Designing a nanobody against a bacterial phosphoglycerate mutase family protein

The target was a bacterial protein of the phosphoglycerate mutase family, or possibly one domain of it. Its binding site spanned helices, neighbouring loops and an exposed strand. The binder was a nanobody of 123 residues. All structures and binding outcomes here were computed predictions, not laboratory measurements.

Target sequence: MIHVYFIRHGQTQWNCERRLQGRTDIPLNEAGRQQISAYQLPSNLSSLRWFHSPLLRAQQTAELLCVDAQTEMALIEMSWGEWEGKTLQQLRSQDPCYFAKQEALGLDLKPQNAESPRLVAARVSTWVESLAIDNEEHYIGCVSHKGVIRAIYALATNWNMLGKAQHKMDYHCAQHFCFDRGRWSIVELNIPL

Starting nanobody: QVQLVESGGGLVQAGGSLRLSCTASGRTISDFNNAWFRQAPGKERDRVSAIGAEDGWTWYHDSVKGRFTISRDNAKNTVYLQMNSLKPEDTAVYYCAAFGLRDPSSGYRKIYWGQGTQVTVSS

This is the structural model for those sequences.
């Protein structure tokens, strides 16, 4: 049984512009640096073994959290493929039929050259499973992305990402999940930082 | 490896000033982001101020803005915390941290801590 605390990376300029970032390597902006520097991790979180996504915004966030951390490829953001750099408004106006078709796929949404949320959750689950095999830590921290955290939330709640989510996650907080015998569950959402 | 040694703590009356020093050995202090943390009895360790490695970007907790100043002297390999207008609530052990530098041999970003220096502000 492995407990996982997720923290989303700080703000980037593309967050301000409402652009899908995916694998595009946008750094934190000044507001993002200030955001993360203001976090005060309680000792039970700051003392964990931490991992961060290889993307610069997550690396910079982990650095600013002042935790011991290492890079983990499994934590990389969902690839948005051909949608990267665009806003949802642009996508709806440019090809509303295709956009609506993709939205209806929920967990299996997969724009051209992208990943689906289901594939994202699968690679994170495989990685977390591997930690248990080697008699690893039972509690870990992860600096990652909204696409990743949302995909794990969907598995933990049996949500196919259609319709309204049961909970509202505040991405300025830590999200605590548990992985046990191939299954995700929520322990505590919206832990203050 | 880097070793951090804090100094400059002590007892001071409310309204007084202290200057904390954190001297690094083993590596250049400006290769790291640096921060001061404090821990009062029975409380969590809180970040008070930070200074960036390359651009010298600074951050202050709201409780110390306008009273505390972080600075770095690269020639002396030292980070400072100038604490003015001290209050009894500033009483804590103050720790220097160096962090954010990737260890090329392990790929790990390790935090290095000093031993701490006591600051006591009497009313």
């Amino acid at each position: 049984m492995i407990h996982v605390y997720f923290i989303r990376h700080g703000q980037t300029q593309w967050n301000c512009e409402r652009r899908l970032q995916g694998r595009t390597d946008i750094p934190l902006n000044e507001a993002g640096r200030q955001q993360i520097s203001a976090y005060q991790l309680p000792s039970n979180l700051s003392s964990l073994r931490w991992f961060h996504s290889p993307l610069l915004r997550a690396q910079q966030t982990a650095e600013l959290l002042c935790v011991d951390a290492q890079t983990e490829m499994a934590l990389i953001e969902m690839s948005w493929g051909e949608w990267e750099g665009k806003t949802l408004q642009q996508l709806r106006s440019q090809d509303p039929c295709y956009f609506a078709k993709q939205e209806a796929l929920g967990l299996d949404l997969k724009p051209q050259n992208a990943e689906s949320p289901r594939l994202v959750a699968a690679r994170v689950s495989t990685w977390v499973e591997s930690l248990a095999i080697d008699n690893e830590e039972h509690y870990i921290g992860c600096v990652s992305h909204k696409g990743v955290i949302r995909a794990i939330y969907a598995l933990a709640t049996n949500w196919n990402m259609l319709g309204k989510a049961q909970h509202k996650m505040d991405y300025h907080c830590a999200q605590h999940f548990c992985f046990d015998r191939g299954r995700w569950s929520i322990v505590e959402l919206n832990i203050p930082l | 490896q880097v070793q951090l040694v804090e100094s400059g703590g002590g007892l001071v009356q409310a309204g007084g000033s202290l200057r904390l020093s954190c001297t690094a050995s083993g590596r250049t202090i400006s290769d790291f982001n640096n921060a001061w943390f404090r821990q009062a009895p029975g409380k969590e360790r809180d970040r008070v101020s930070a200074i960036g490695a390359e651009d010298g970007w600074t951050w202050y907790h709201d409780s110390v803005k306008g009273r505390f100043t972080i600075s770095r002297d690269n020639a002396k390999n030292t980070v400072y915390l100038q604490m003015n207008s001290l209050k009894p609530e500033d009483t804590a052990v103050y720790y220097c941290a160096a962090f954010g530098l990737r260890d090329p041999s392990s790929g790990y970003r390790k935090i290095y801590w000093g031993q701490g220096t006591q600051v006591t502000v009497s009313s």

Residues are numbered sequentially along each chain, without an antibody numbering scheme. At the start, the binder's second variable loop, CDR2, laid Trp57 against target Glu30 and Arg33, and Trp59 against target Ser37 and Ala38. The third loop, CDR3, used Phe99, Tyr108, Arg109 and Ile111 to reach target His52 and parts of the stretch from Gln59 to Gln70. The nanobody's framework also took part, through Phe37, Glu44 and Arg47. Every change below was made in the binder, each time starting from the best design so far.

1. The first candidate changed Tyr108 to Ile in CDR3 and was predicted to attach about as firmly as the starting design. Tyrosine had rested against target Asp68, Ala69 and Gln70. Isoleucine lost Gln70 but kept the others, while binder Phe99 gained contact with target Leu64. An aromatic ring therefore seemed dispensable in this setting, but replacing it brought no advantage, and the starting design was retained.

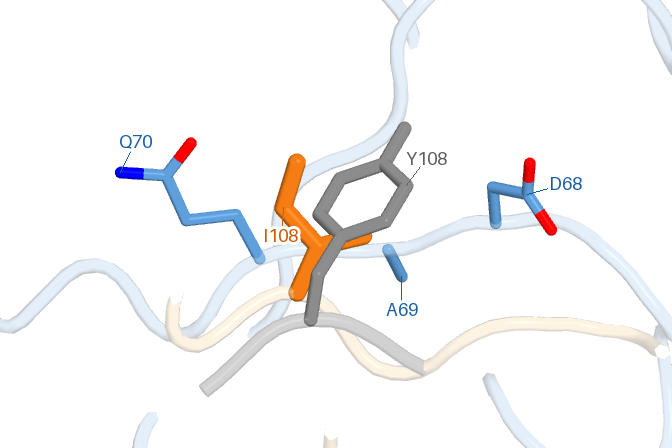
Tyr108 to Ile beside target Asp68, Ala69 and Gln70, with the old side chain gray, the new one orange and target residues blue. Each close-up shows one of several predicted models, with close polar atoms joined by dashes; a bond that most other predictions lack is treated as absent in the text.

2. This candidate combined Asp55 to Arg in CDR2 with Gly100 to Arg and Ile111 to Thr in CDR3. Predicted engagement fell sharply. Asp55 had only grazed target Arg33, as Gly100 had target Glu63, while Ile111 had lain against target Cys66 and Val67 and hydrogen bonded through its backbone to Asp68. The variant could not be placed reliably on the target, so no single change could be blamed, and the set was dropped.

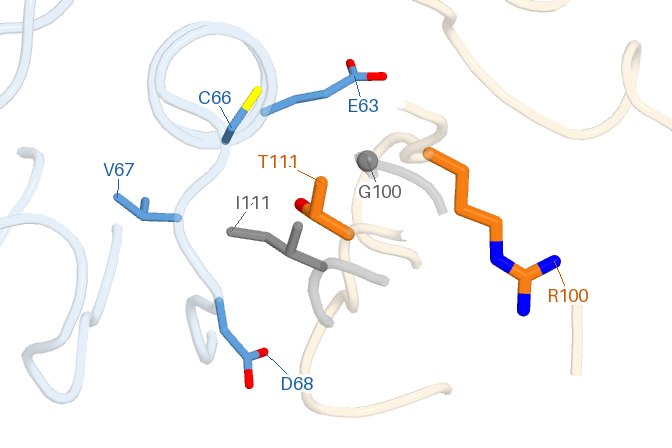
Ile111 to Thr and Gly100 to Arg, with target Glu63, Cys66, Val67 and Asp68.

3. Changing Gly100 to Tyr alone gave a far weaker predicted binder than the best design so far. Glycine had just brushed target Glu63, and with tyrosine no dependable binding arrangement emerged. The position may lack room for a large side chain, or CDR3 may need glycine's backbone freedom. Either reading would also fit the arginine in candidate 2. Glycine stayed.

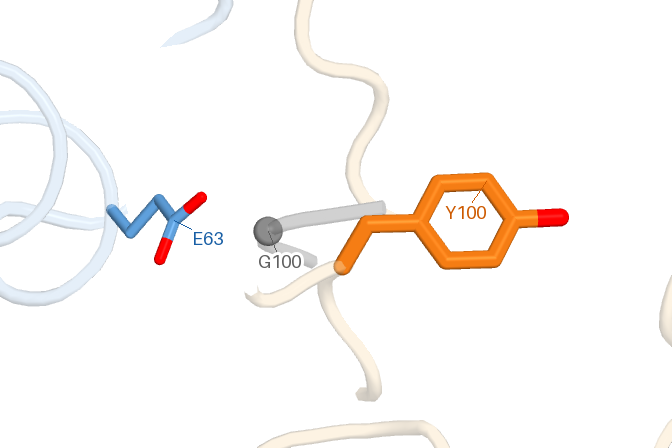
Gly100 to Tyr near target Glu63.

4. Carrying Phe99 to Val, Arg102 to Val and Gly107 to Asn, all in CDR3, the binder was predicted to attach much more firmly. Val99 touched target Glu63 and Cys66 as phenylalanine had, and position 102 made no lasting contact in either form. Whereas Gly107 had only skimmed target Ala69 and Gln70, Asn107 hydrogen bonded backbone to backbone with target Thr71, a pairing well suited to an exposed strand. Binder Arg47 also gained hydrogen bonds to the backbone of target Ile36 and Ser37. This candidate alone could not apportion the credit, and all three changes were carried forward.

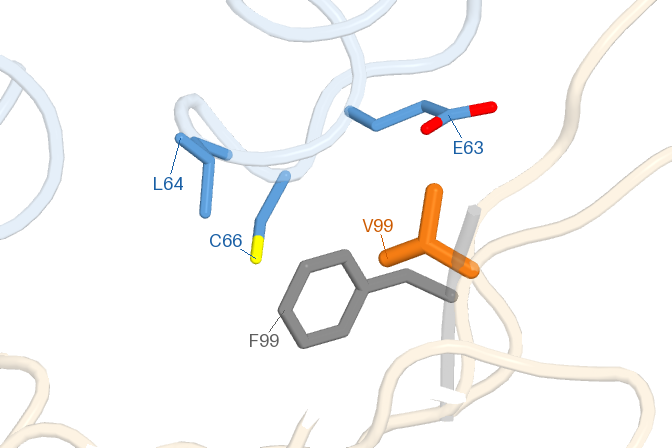
Phe99 to Val, with target Glu63, Leu64 and Cys66.

5. Changing Gly52 to Val in CDR2 improved predicted engagement over the best design so far. Glycine had made no stable contact, and valine only lightly touched target Arg33 and Leu64. Binder Trp57 traded contact with target Leu64 for Gln34, Val99 lost target Glu63, and Arg109 lost its hydrogen bond to target Gln59. These mixed shifts did not clearly explain the gain, although valine may have steadied the loop. The change was kept.

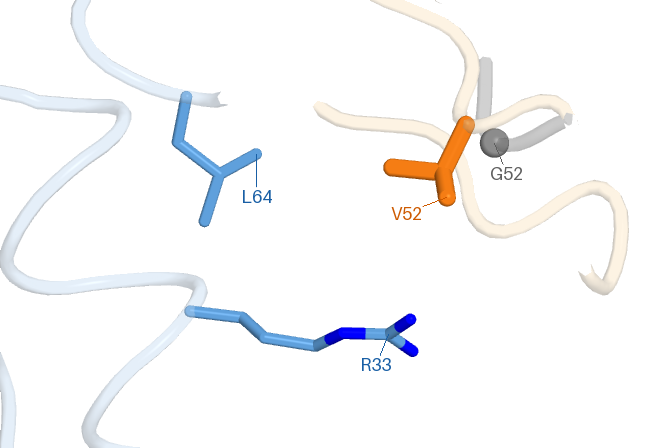
Gly52 to Val, with target Arg33 and Leu64.

6. The Arg109 to Asn variant, in CDR3, was a weaker predicted binder than the best design so far. Arginine had hydrogen bonded to target His52, lain along Gln59 and Glu63, and formed a salt bridge with Glu63. Asparagine kept only the backbone bond to target Ala69, probably because it lacked the reach and positive charge for the rest. In the framework, Arg47 gained a bond to the backbone of target Tyr39, while Glu44 lost one to that of target Ser43. Arginine was retained.

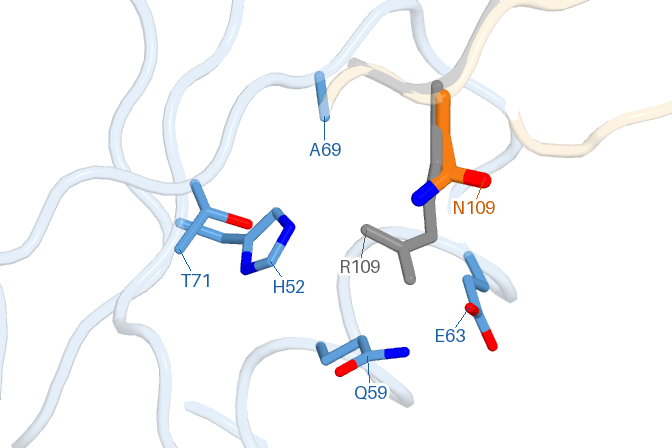
Arg109 to Asn, with target His52, Gln59, Glu63, Ala69 and Thr71.

7. With Asn33 to Phe in CDR1, Trp57 to Tyr in CDR2 and Tyr108 to Val in CDR3, the binder was expected to attach much less firmly. Phe33 settled against target Glu63, Leu64 and Cys66, where asparagine had hardly reached Glu63. However, Tyr57 lost tryptophan's hydrogen bond to target Glu30 and its contact with Gln34 and Ser37, and Val108 touched only target Gln70. Binder Arg109 also lost its salt bridge to target Glu63, perhaps disturbed by the new phenyl ring. Any of these losses could have mattered, and none of the changes was kept.

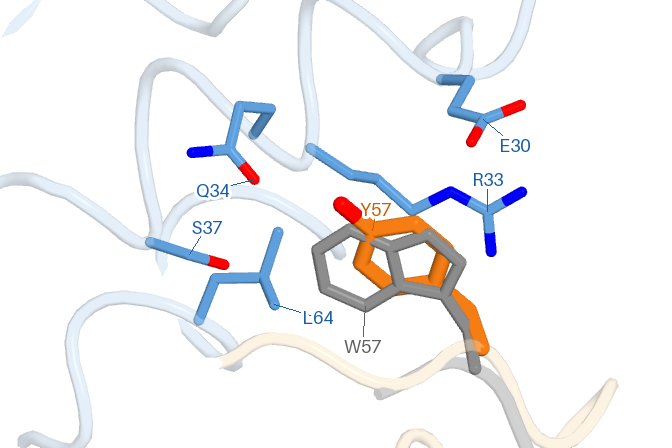
Trp57 to Tyr, with target Glu30, Arg33, Gln34, Ser37 and Leu64.

8. This candidate joined Trp59 to Ser in CDR2 with Asn107 to Tyr and Ile111 to Glu in CDR3. Modelled engagement was greatly reduced, and no trustworthy placement was found. Previously, Trp59 had covered target Ser37 and Ala38, Asn107 had paired with target Thr71, and Ile111 had met target Cys66 and Asp68. Removing a broad ring, adding bulk by the strand and bringing negative charge near Asp68 were all plausible costs, but they could not be separated. The candidate was set aside.

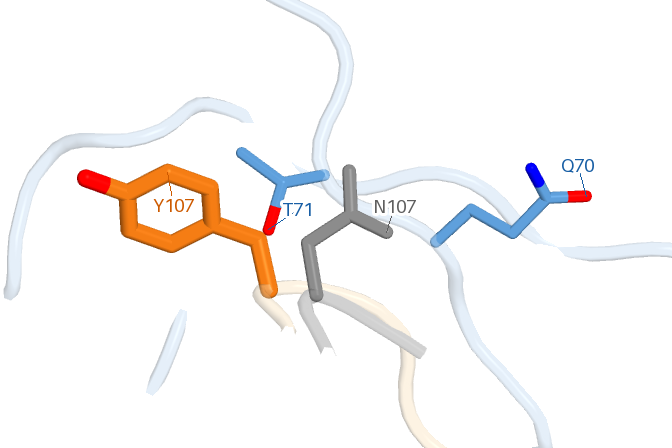
Asn107 to Tyr, with target Gln70 and Thr71.

9. The variant with Asp55 to Gly in CDR2, plus Asn107 to Asp and Lys110 to Asp in CDR3, was a far weaker predicted binder. In the best design so far, Asp55 formed a salt bridge with target Arg33, Lys110 formed one with target Asp68, and Asn107 paired with target Thr71. The changes removed one bridging charge, reversed the other and made CDR3 more acidic. Poorer charge matching was a possible cause, but the new complex was too uncertain to show it. These changes were discarded.

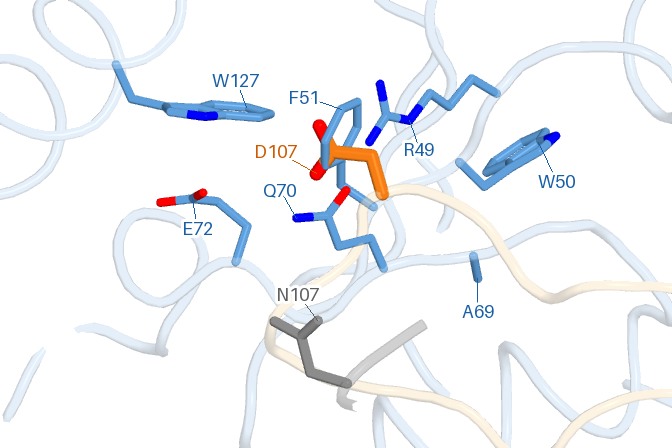
Asn107 to Asp, with the variant laid onto the earlier design's pose, near target residues including Arg49, Ala69, Gln70 and Glu72.

10. Carrying Val99 to Tyr in CDR3, the binder was predicted to attach less firmly. Tyrosine reached target Glu63 as well as Cys66, which valine already touched. Elsewhere, binder Asn107 lost its backbone pairing with target Thr71, Arg109 stopped lying against target Glu63, and Arg47 lost its bond to the backbone of target Ile36. The large ring may have nudged the binder out of position, consistent with the weaker predictions for the earlier Phe99 designs. Valine stayed.

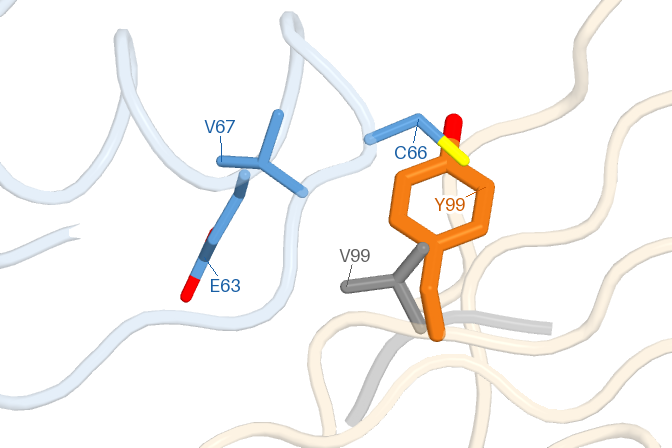
Val99 to Tyr, with target Glu63, Cys66 and Val67.

11. Changing Ile111 to Thr in CDR3 improved computed engagement. Threonine preserved the contact with target Cys66 and the backbone hydrogen bond to Asp68, and added hydrogen bonds to the backbone of Cys66 and Val67. Branched like isoleucine but bearing a hydroxyl, it appeared to suit this loop's exposed polar backbone. Binder Trp59 and Arg109 gained hydrogen bonds to target Gln34 and Gln59, respectively, although Lys110 lost its salt bridge and Arg47 lost some contact. The change was carried forward. Its effect alone suggested that one or both arginines had been the trouble in candidate 2.

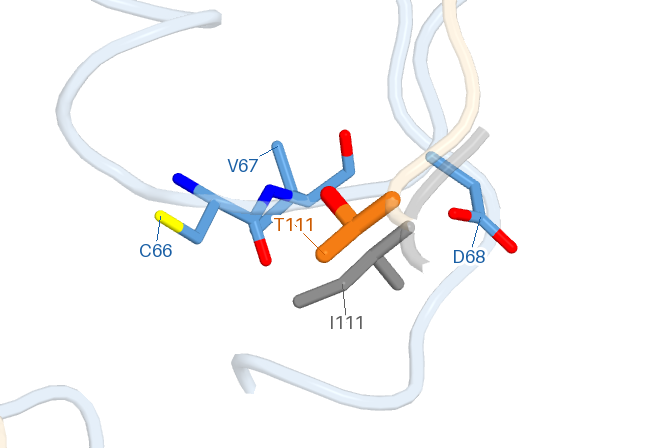
Ile111 to Thr, with target Cys66, Val67 and Asp68.

12. The Arg109 to Asn variant, now made alongside Thr111, was a far weaker predicted binder than the best design so far. Again only the backbone bond to target Ala69 survived, while contacts with His52, Gln59 and Glu63 disappeared. The penalty exceeded that in candidate 6, possibly because arginine now also had a hydrogen bond to Gln59 to lose. The change was not kept.

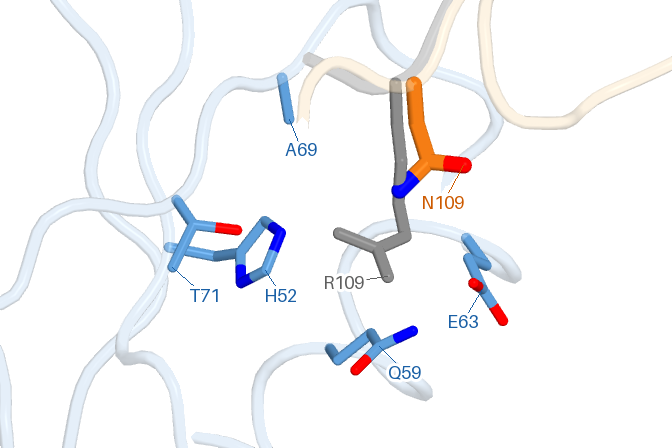
Arg109 to Asn, shown among target His52, Gln59, Glu63, Ala69 and Thr71.

13. With Asn107 to Gly, which restored the starting residue, the binder was expected to attach much less firmly. Asparagine's hydrogen bonds with target Thr71 vanished, and glycine found no lasting partner. Binder Arg109 also lost its hold on target Gln59 and its close fit against Glu63, and new bonds from Tyr108 to target Arg49 and Gln70 did not compensate. This reversal isolated one change from candidate 4 and supported Asn107 as a major contributor, probably by holding CDR3 against the strand. Asparagine stayed.

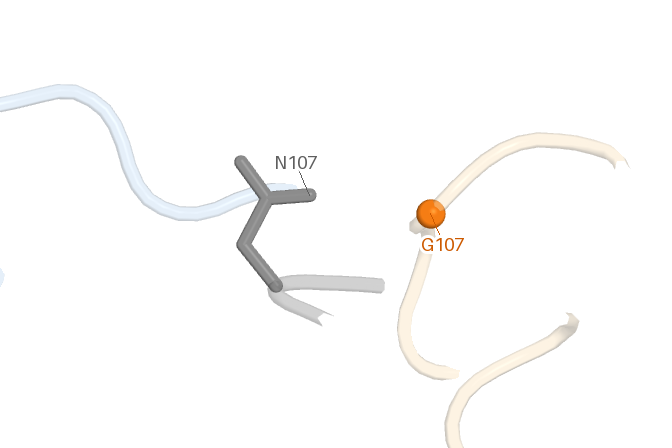
Asn107 to Gly, with the old binder laid onto the new pose and no target residue close enough to be drawn.

14. Changing Trp59 to Asn in CDR2 reduced predicted engagement. Tryptophan had spread across target Gln34, Ser37 and Ala38 and hydrogen bonded to Gln34, whereas asparagine touched only Ser37. A small amide apparently could not replace an indole, which offered this helix both a broad surface and a hydrogen bond donor. Tryptophan was retained.

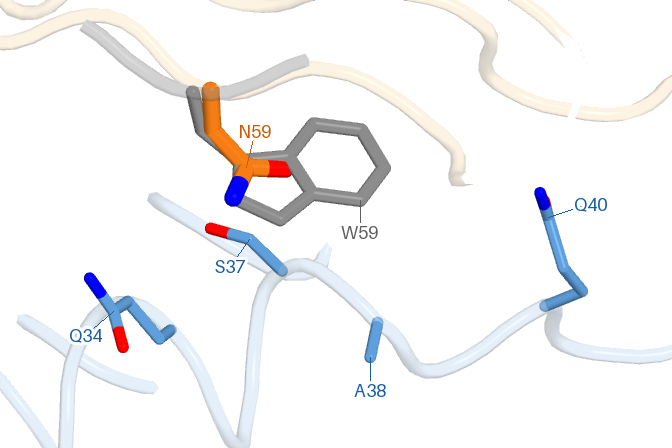
Trp59 to Asn, with target Gln34, Ser37, Ala38 and Gln40.

15. The Arg109 to Gly variant was a far weaker predicted binder than the best design so far, and its position on the target could not be established. Glycine removed the side chain that had engaged target His52, Gln59 and Glu63. Its flexibility may also have loosened the backbone pairing with target Ala69, which asparagine had preserved. Arginine again stayed.

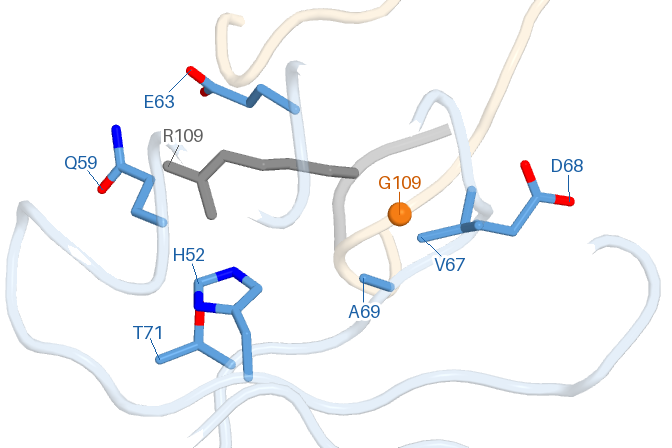
Arg109 to Gly, with the variant laid onto the earlier design's pose, near target residues including His52, Gln59, Glu63 and Ala69.

16. Carrying Tyr108 to Val alone, the binder was predicted to attach less firmly. Valine still met target Asp68, Ala69 and Gln70, and binder Lys110 gained contact with Asp68, so the contacts did not explain the decline. Since isoleucine had been tolerated in the starting design, valine may have been too small, or the position may have become more demanding as the loop changed. Tyrosine was kept.

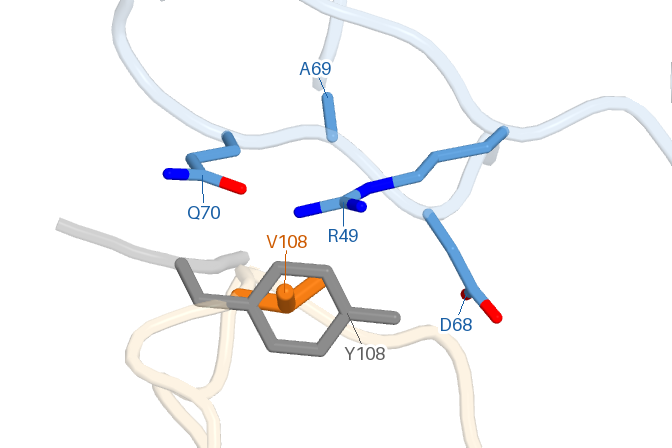
Tyr108 to Val, with target Arg49, Asp68, Ala69 and Gln70.

17. Changing Asp55 to Gln in CDR2 reduced modelled engagement. Aspartate had formed a salt bridge with target Arg33, while neutral glutamine made no persistent contact. Binder Trp57 also let go of target Glu30, and Trp59 lost its hydrogen bond to target Gln34. The charge pair thus seemed to help seat CDR2 on the helix, and aspartate was retained.

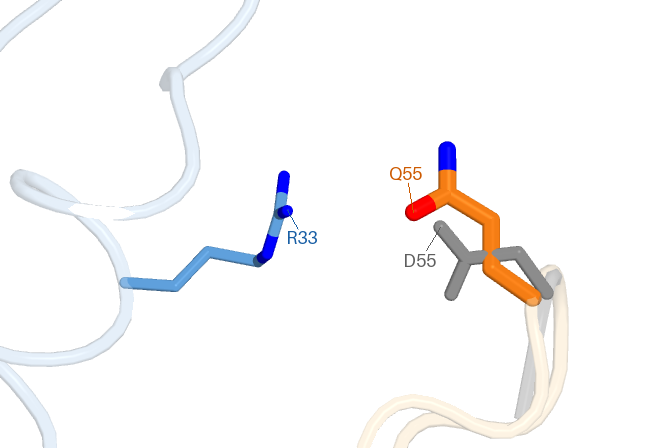
Asp55 to Gln, with target Arg33.

The best design overall was candidate 11, which carried Gly52 to Val, Phe99 to Val, Arg102 to Val, Gly107 to Asn and Ile111 to Thr. It was predicted to bind far better than the starting nanobody, and its interface was modelled with confidence.

Final nanobody: QVQLVESGGGLVQAGGSLRLSCTASGRTISDFNNAWFRQAPGKERDRVSAIVAEDGWTWYHDSVKGRFTISRDNAKNTVYLQMNSLKPEDTAVYYCAAVGLVDPSSNYRKTYWGQGTQVTVSS

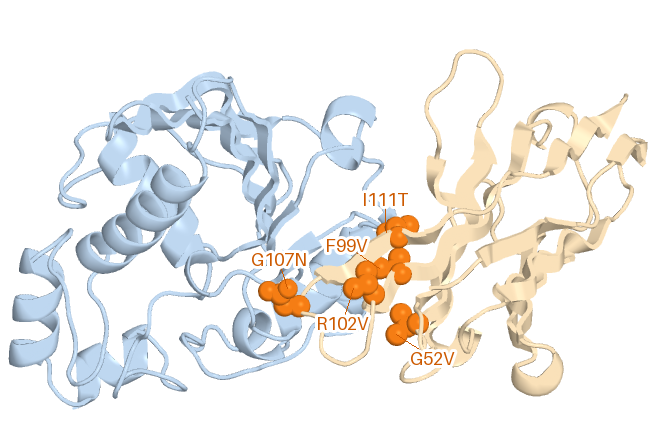
The whole final complex, with the target pale blue, the binder pale orange and the side chains that differ from the start as orange spheres.

For this target, the predictions favored a CDR3 hydrogen bonded along the loop and strand from target Cys66 to Thr71. That meant asparagine at binder position 107 facing Thr71, a small hydroxyl-bearing threonine at 111 facing the backbone of Cys66 and Val67, and a long, positive arginine at 109 reaching target His52, Gln59 and Glu63. Compact valine suited binder position 99, and a sizeable side chain such as tyrosine suited 108.

In CDR2, they favored a negative charge at 55 opposite target Arg33, broad tryptophan rings at 59 and probably 57 along the helix, and valine over glycine at 52. Binder Trp57 and Val102 were never tested alone, and the framework contacts from Phe37, Glu44, Asp46 and Arg47 were never varied. The changes to avoid, by these predictions, were added bulk at 99 or 100, glycine at 107, smaller side chains at 59 or 109, valine at 108 and loss of the negative charge at 55.